# Side-chain recognition between a minibinder and dihydrodipicolinate reductase

The target is dihydrodipicolinate reductase from Pseudomonadota, or possibly one domain of it: MPRIPSSGLAVTLAIFLGVLSRQSQAQEALSGDQVRALITGNTLQGSFMANPLTMVFYADGVVRGSIGMTGSDDGTWEIEDDNYCNQWVTYFSGVRRCYQWVRQGDGYLLKNVDSFRVRNIQGRIEKGKPKGY

The starting design is a 68-residue minibinder: GLTKEEQEELNDRKMAKLMPEFVKKIKGKGLTKAEQKKIFLEILKENGVNPPDDQVDEYLAMFPEGFN

In silico complex, binder last:
């Protein structure tokens, strides 16, 4: 808590509004259109369960990537309403997973919308695709 | 003490450090998911890592049956 709490009624309202504003800015969720514009033709470089992760998003709905030492995989992605959804050929037994993209610092947090057991992906978007994709 | 989230992150980091050993033991061996899990649990036990079972399962979900 960076702010010193106070007991005054007017000060209490100001603290409450300040906290809400900071929370909204720190955890802004992207719309589906924003995610599509952000990722199409680009690359997410980040981590998943402490493994390095790469995901390359093609305009035709293909996603290619790798997680740690699992090798590489191909899959499909789409935007459904405000969610990013993908389905890999081999990762996660091909089970479709959907995520809300949330701004986190200079990068993004992908929060699974179907199950809290599915861990978050975090990373940064880089323009274009890396060599070999 | 660590929070639940901090303990989960610590377990993930420990499991990630053990991936080279795990991959070496399972790659190209045609192993079922059950066989992979048995091997991973043995590696975890040998290294003093005892994550909850659902955390182990989510980690292993990155690997297909067989895993070549």
């Amino acid at each position: 808590m960076p702010r010193i709490p106070s007991s005054g009624l007017a000060v209490t309202l100001a603290i409450f509004l300040g906290v809400l504003s900071r929370q909204s800015q720190a955890q802004e969720a992207l719309s589906g259109d924003q995610v599509r514009a952000l990722i199409t033709g680009n690359t997410l470089q980040g981590s998943f369960m402490a493994n390095p992760l790469t995901m390359v998003f093609y305009a035709d709905g293909v996603v290619r990537g790798s997680i740690g030492m699992t090798g590489s995989d191909d899959g499909t992605w789409e935007i459904e309403d405000d969610n990013y959804c993908n389905q890999w050929v081999t990762y996660f037994s091909g089970v479709r997973r959907c995520y809300q993209w949330v701004r986190q610092g200079d990068g993004y947090l992908l929060k699974n919308v179907d199950s809290f057991r599915v861990r978050n992906i975090q990373g940064r978007i880089e323009k274009g695709k890396p060599k070999g994709y | 003490g660590l929070t639940k989230e901090e303990q989960e992150e610590l377990n993930d980091r420990k499991m990630a450090k053990l991936m080279p050993e795990f991959v070496k033991k399972i790659k190209g061996k045609g192993l079922t998911k059950a066989e992979q899990k048995k091997i991973f649990l043995e590696i975890l036990k040998e290294n003093g890592v005892n994550p909850p079972d659902d955390q182990v399962d989510e980690y292993l979900a990155m690997f297909p049956e067989g895993f070549n």

The site is made mostly of loops. Target residues F48, M49, I67 and F92 form a hydrophobic patch beneath binder M62, on helix 3. Nearby lie the target's arginines R97, R117 and R119: binder E58 forms a salt bridge with R97, while E8 and D12 of binder helix 1 pair with R119. Target M69 meets binder P20 and V23, and target T70 meets F63 and F67 in the loop after helix 3.

All structures here are predicted, and every effect on binding is a judgment computed from the modelled interface, not a measurement. Each candidate is made from, and compared with, the best design so far, called the template.

## E8M and E58Y

With E8M and E58Y together, computed binding goes down. Binder M8 still touches target R119, and Y58 spreads over target M49 and R117 to R119, hydrogen bonding to the backbone there. Neither can keep the salt bridge of the glutamate it replaces, and the broader contact apparently does not repay that loss. The starting design remains the template.

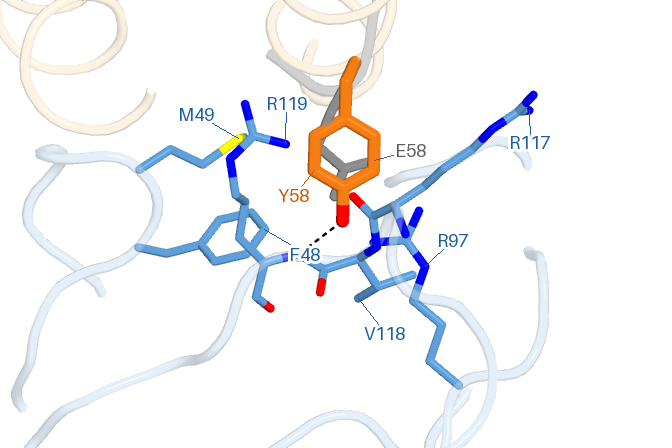
E58Y near target M49, R97, R117 and R119, with the old side chain in gray, the new in orange and target residues in blue. Only one of the repeated predictions is pictured each time, with dashes for its possible hydrogen bonds; a bond that most other predictions lack is treated as absent in the text.

## A61G

A61G leaves computed binding about level and is not adopted. Glycine gives up alanine's packing against target F92 but keeps the backbone hydrogen bond to it, suggesting that the methyl group contributes little.

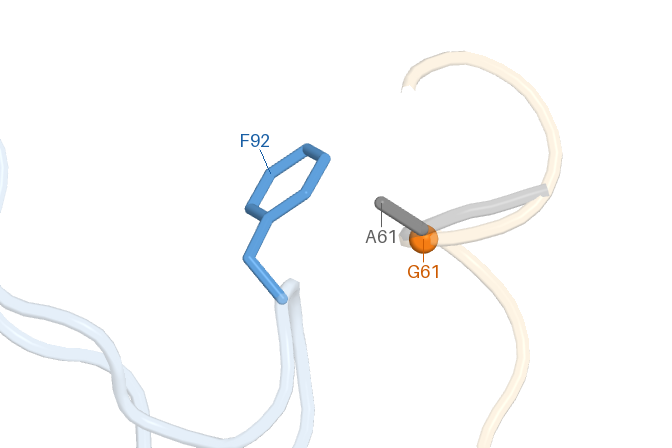
A61G beside target F92.

## M62L

The M62L candidate outperforms the template in silico. Leucine keeps methionine's contacts with target F48, M49, I67 and F92 and adds T70. A branched, less flexible side chain may settle into this patch at a lower entropic cost. The charge pairs also shift: binder E8 gains target R117, and binder E58 trades R97 for R117 and R119. This candidate becomes the template.

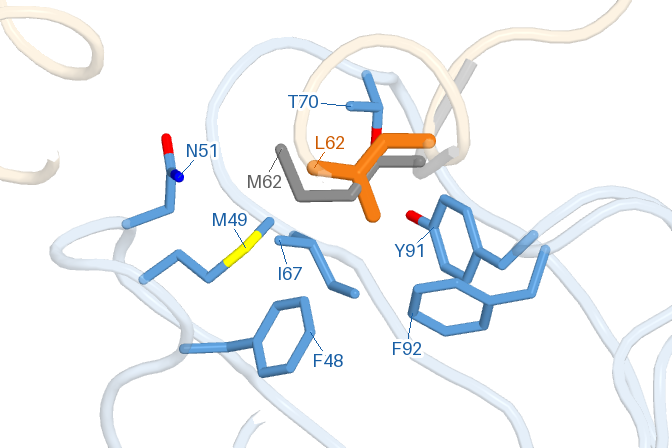
M62L among target F48, M49, I67, T70 and F92.

## A16M

Changing A16 to methionine makes no clear difference in silico. The longer side chain stays on target A50 and reaches N51, but touching this polar residue seems to earn little. The template keeps alanine.

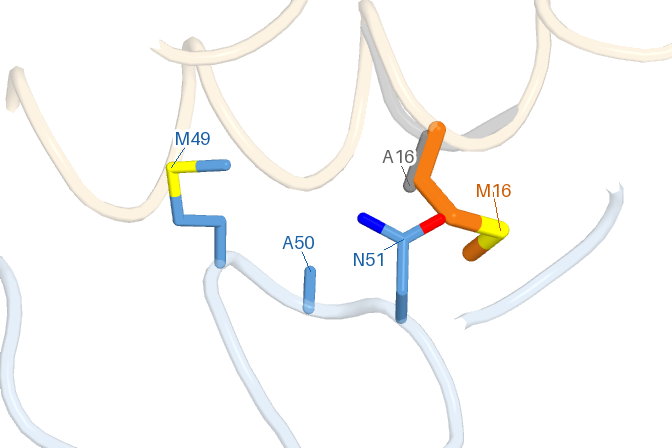
A16M next to target M49, A50 and N51.

## D12T

Computed binding falls sharply with D12T. Threonine still rests against target M49 but cannot replace aspartate's salt bridge to R119, the likely source of the loss. Binder E8 and E58 also let go of target R117, although E58 finds other partners. The change is discarded.

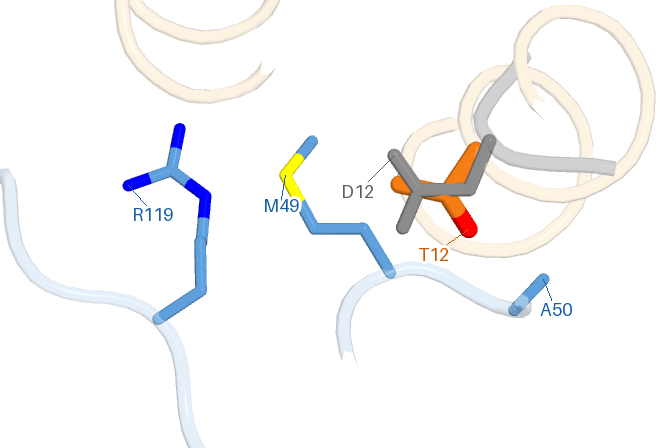
D12T near target M49, A50 and R119.

## D12E and F67L

The pair D12E and F67L underperforms in silico and is set aside. Binder E12 preserves the contact with target M49 and the salt bridge to R119, whereas L67 loses phenylalanine's hold on target T70. That lost contact may be responsible, or the longer acid may disturb its neighbours, since binder E8 and E58 both lose target R117.

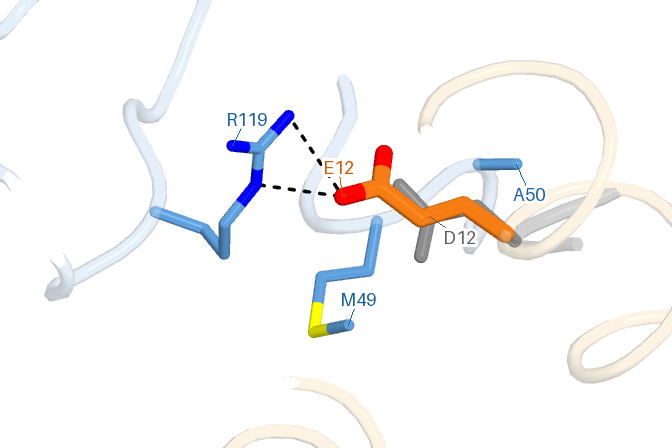
D12E with target M49, A50 and R119.

## A16V

A16V performs on a par with the template in silico and is not kept. Like methionine, valine adds target N51 to the existing A50 contact. Binder position 16 appears to tolerate extra bulk without profiting from it.

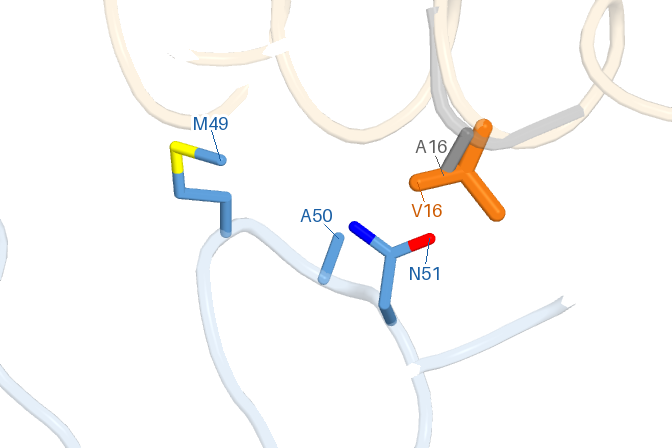
A16V beside target M49, A50 and N51.

## P20Q and E58R

Combining P20Q with E58R sends computed binding far down. In the template, binder P20 lies against target M69 and binder E58 pairs with R117 and R119. The candidate cannot be placed reliably on the target, so its contacts are unknown. Repulsion between arginines is plausible, but losing the proline could also matter. Neither change is kept.

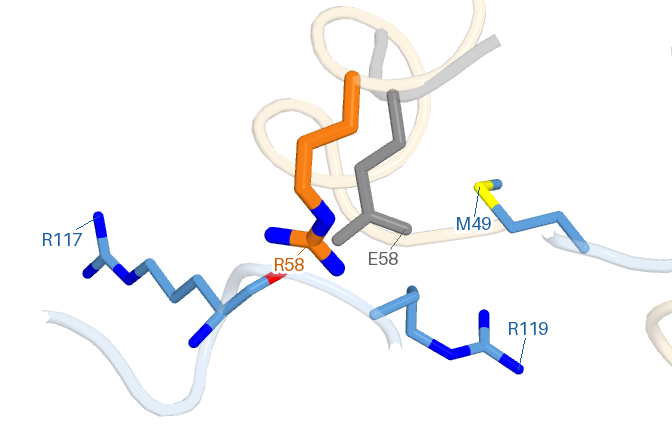
E58R near target M49, R117 and R119.

## D54W and P64L

A candidate carrying D54W and P64L underperforms by a wide margin in silico and is dropped. Binder D54 only grazes target R117, while W54 lies against both R117 and R119; L64 retains proline's contact with target T90. Binder E8 and E58 lose their salt bridges to R117. Replacing an acid with a bulky ring beside the arginines may be costly, as may loosening the binder's loop.

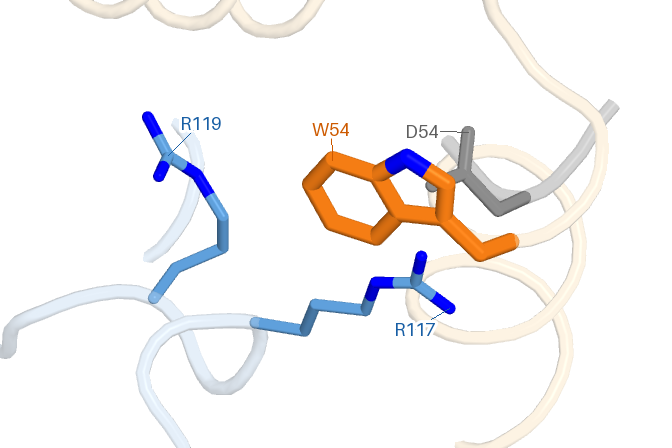
D54W beside target R117 and R119.

## F63S

F63S brings computed binding down steeply. Phenylalanine rests on target T70, whereas serine makes no lasting contact with the target. The ring probably matters for that packing and may also support the binder's own loop. F63 stays.

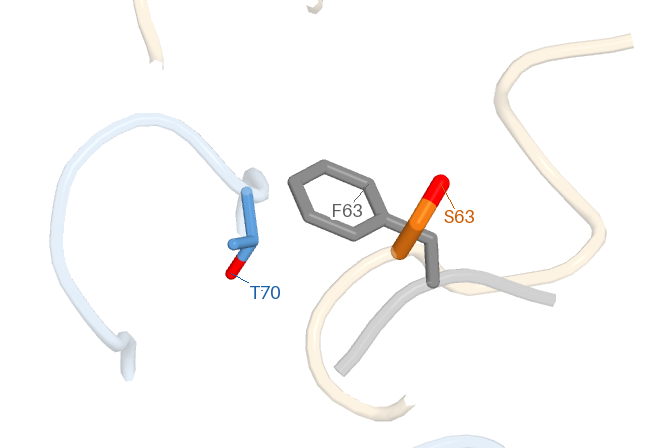
F63S next to target T70.

## V23F

With V23F, the design underperforms heavily in silico. Both side chains touch target M69, so the local contacts do not explain the result. Distant salt bridges rearrange, with binder E8 losing target R117 and R119, which hints that the larger ring shifts the whole binder. Valine is retained.

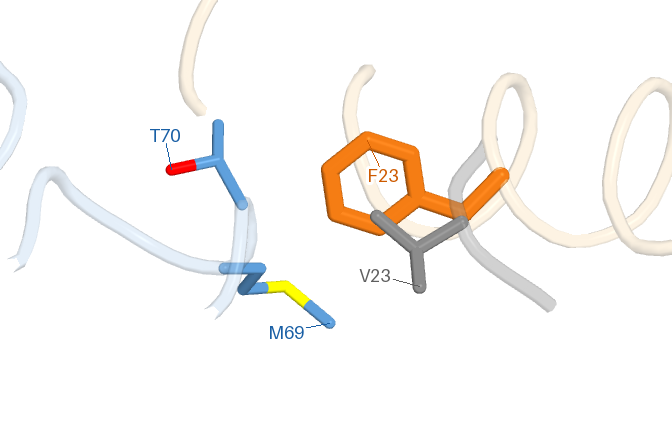
V23F near target M69 and T70.

## D12L and E58W

Together, D12L and E58W cause a large drop in computed binding and are rejected. They remove acids that pair with target R119 and, in the case of binder E58, with R117 too. No dependable bound arrangement emerges, so lost charge pairing is a likely explanation that new contacts cannot confirm.

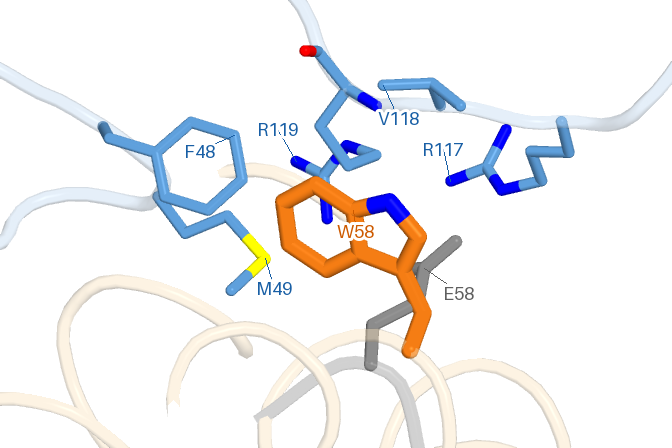
E58W laid onto the earlier design's pose, near target M49, R117 and R119.

## R13K

Computed binding holds roughly steady with R13K. Either side chain merely brushes target A50, and the positive charge is conserved, so little changes at the interface. The template keeps arginine.

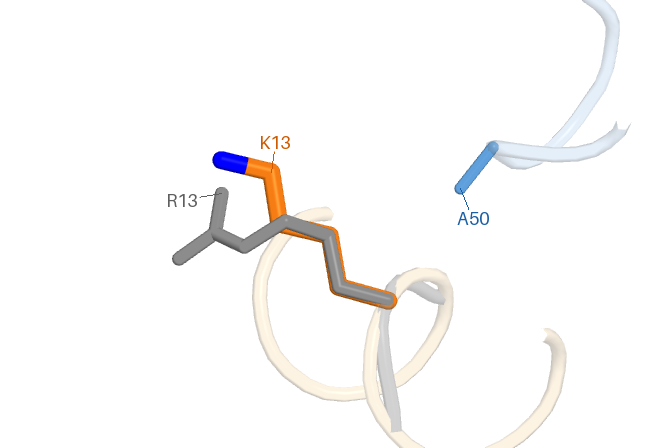
R13K beside target A50.

## D12Y

The D12Y candidate greatly underperforms in silico and is not taken forward. Tyrosine contacts target M49 and R119 but offers no negative charge to the arginine. With threonine faring similarly, binder position 12 appears to need a carboxylate more than added surface.

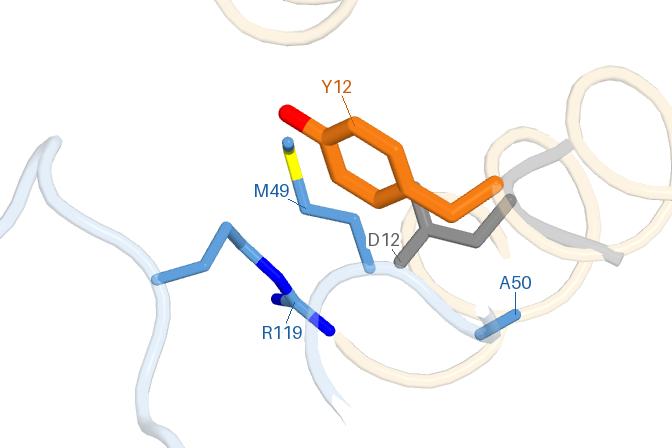
D12Y among target M49, A50 and R119.

## M19Q and L62I

Computed binding goes up with M19Q and L62I. Binder M19 scarcely reaches target N51 and M69, whereas Q19 hydrogen bonds to N51 and to the backbone of M69, and lies against M69 as well. An amide suits such exposed polar groups on loops. Binder I62 keeps target F48, I67, T70 and F92 but releases M49.

Meanwhile, binder E58 exchanges its salt bridges to target R117 and R119 for one to R97, touches F48 and hydrogen bonds to the R119 backbone. Binder E8 also loses R117, so pairing with that arginine seems dispensable. The gain cannot be assigned to either change alone, and both enter the template.

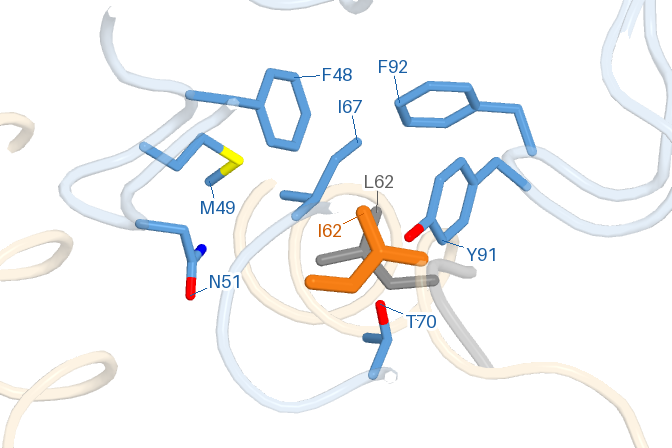
L62I among target F48, M49, I67, T70 and F92.

## R13I and E58R

R13I with E58R underperforms the new template severely in silico. Binder position 13 still only skims target A50. Binder R58 loses the salt bridge to target R97 and, despite a hydrogen bond to the R117 backbone, puts its positive charge near that arginine. Binder E8 also loses target R119. Charge reversal is the likelier cause, and neither change is kept.

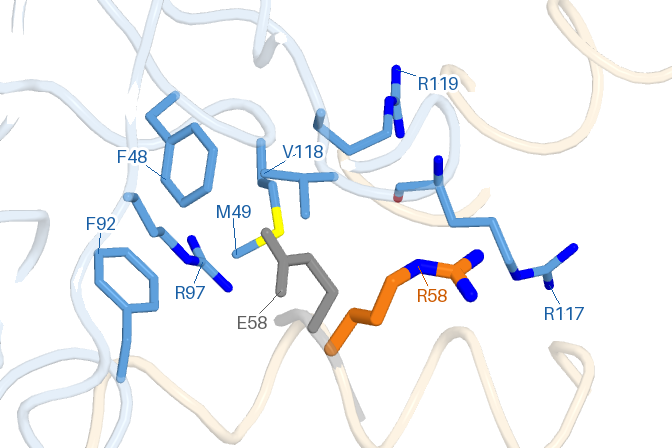
E58R amid target F48, M49, R97, R117 and R119.

## Q55L and E58K

Under Q55L and E58K, computed binding declines. Binder L55 makes fuller contact with target M49 and R119 than glutamine does. Binder K58 lies along target M49, R117 and R119 but lacks the salt bridge to R97 and the backbone hydrogen bond. Added packing again seems unable to make up for the acid, and the template stands.

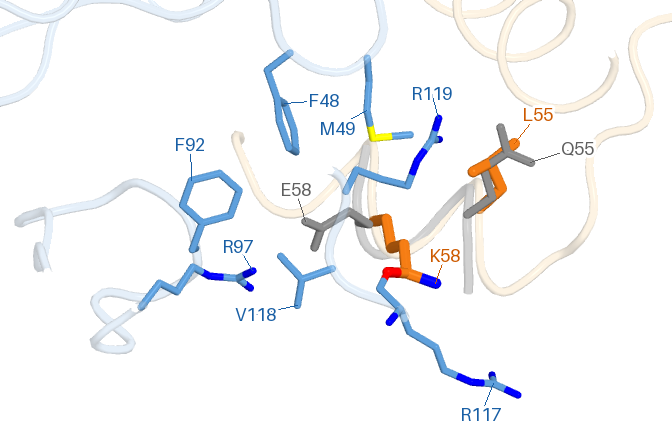
E58K and Q55L near target M49, R97, R117 and R119.

## I62L and P64E

The candidate with I62L and P64E underperforms strongly in silico and is discarded. Binder L62 regains target M49 but loses T70, and E64 swaps proline's contact with target T90 for a hydrogen bond to S93. Binder V23 also leaves target M69, and binder Y59 loses its hydrogen bond to N51. Since leucine serves well in the earlier template, suspicion falls on P64E, although it is not tested alone.

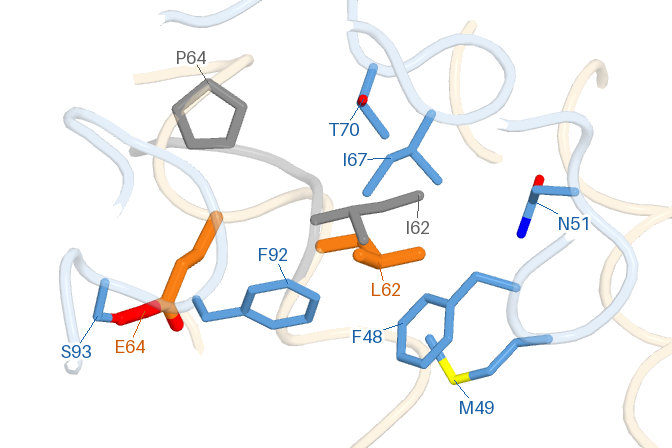
I62L and P64E with target F48, M49, I67, T70, F92 and S93.

## E8R and M15E

E8R and M15E together lower computed binding. Binder R8 replaces a salt bridge to target R119 with a close approach of like charges, while E15 loses methionine's faint contact with target M49. Hydrogen bonds from binder E58 and Y59 also disappear. Repulsion is a reasonable, though unproven, explanation, and the template is unchanged.

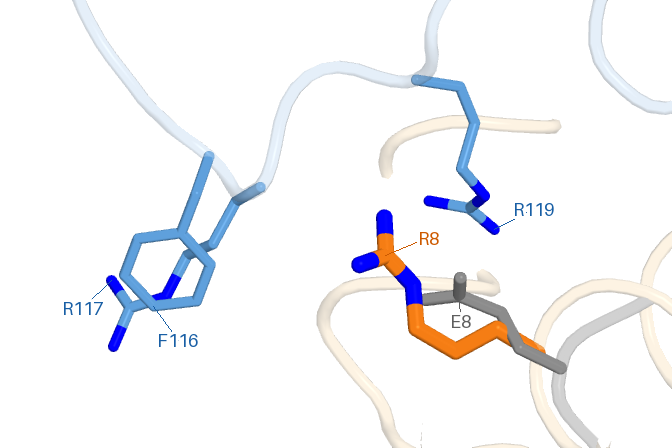
E8R near target F116, R117 and R119.

## The design with M19Q and M62I

The best design overall is the M19Q and L62I candidate: GLTKEEQEELNDRKMAKLQPEFVKKIKGKGLTKAEQKKIFLEILKENGVNPPDDQVDEYLAIFPEGFN

It differs from the start by M19Q and M62I, the latter reached by way of leucine. It far outperforms the starting design in silico, and its interface is predicted with confidence.

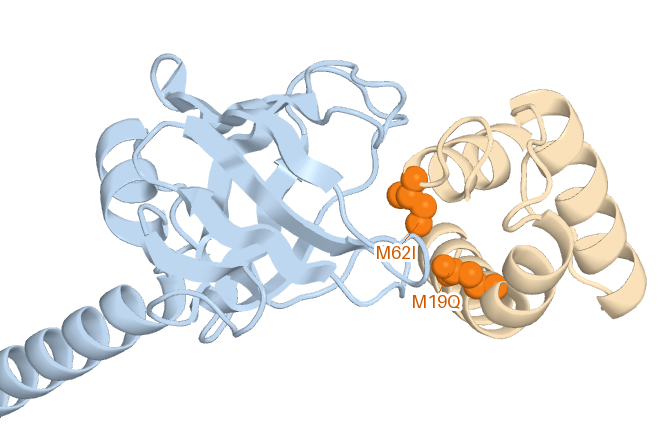
The whole final complex, with the target pale blue, the binder pale orange and the changed side chains Q19 and I62 as orange spheres.

## What this target wants from a binder

The predictions favor acids at binder positions 8, 12 and 58, facing target R119 and R97. The evidence is most direct for D12, since E8 and E58 change only alongside other residues. Over the target's hydrophobic patch, they favor a branched aliphatic residue at binder position 62, best of all isoleucine accompanied by Q19, whose amide reaches target N51 and the M69 backbone.

Around this core, the favored design keeps a compact V23 against target M69, an aromatic F63 against T70 and, on less direct evidence, binder P20, P64 and F67. Binder positions 13, 16 and 61 tolerate the changes tried without gain. The predictions argue against positive or neutral replacements for the interface acids, a large ring at position 23 and a small polar residue at 63. Extra contact with the target's arginines brings no predicted benefit when it costs a complementary charge.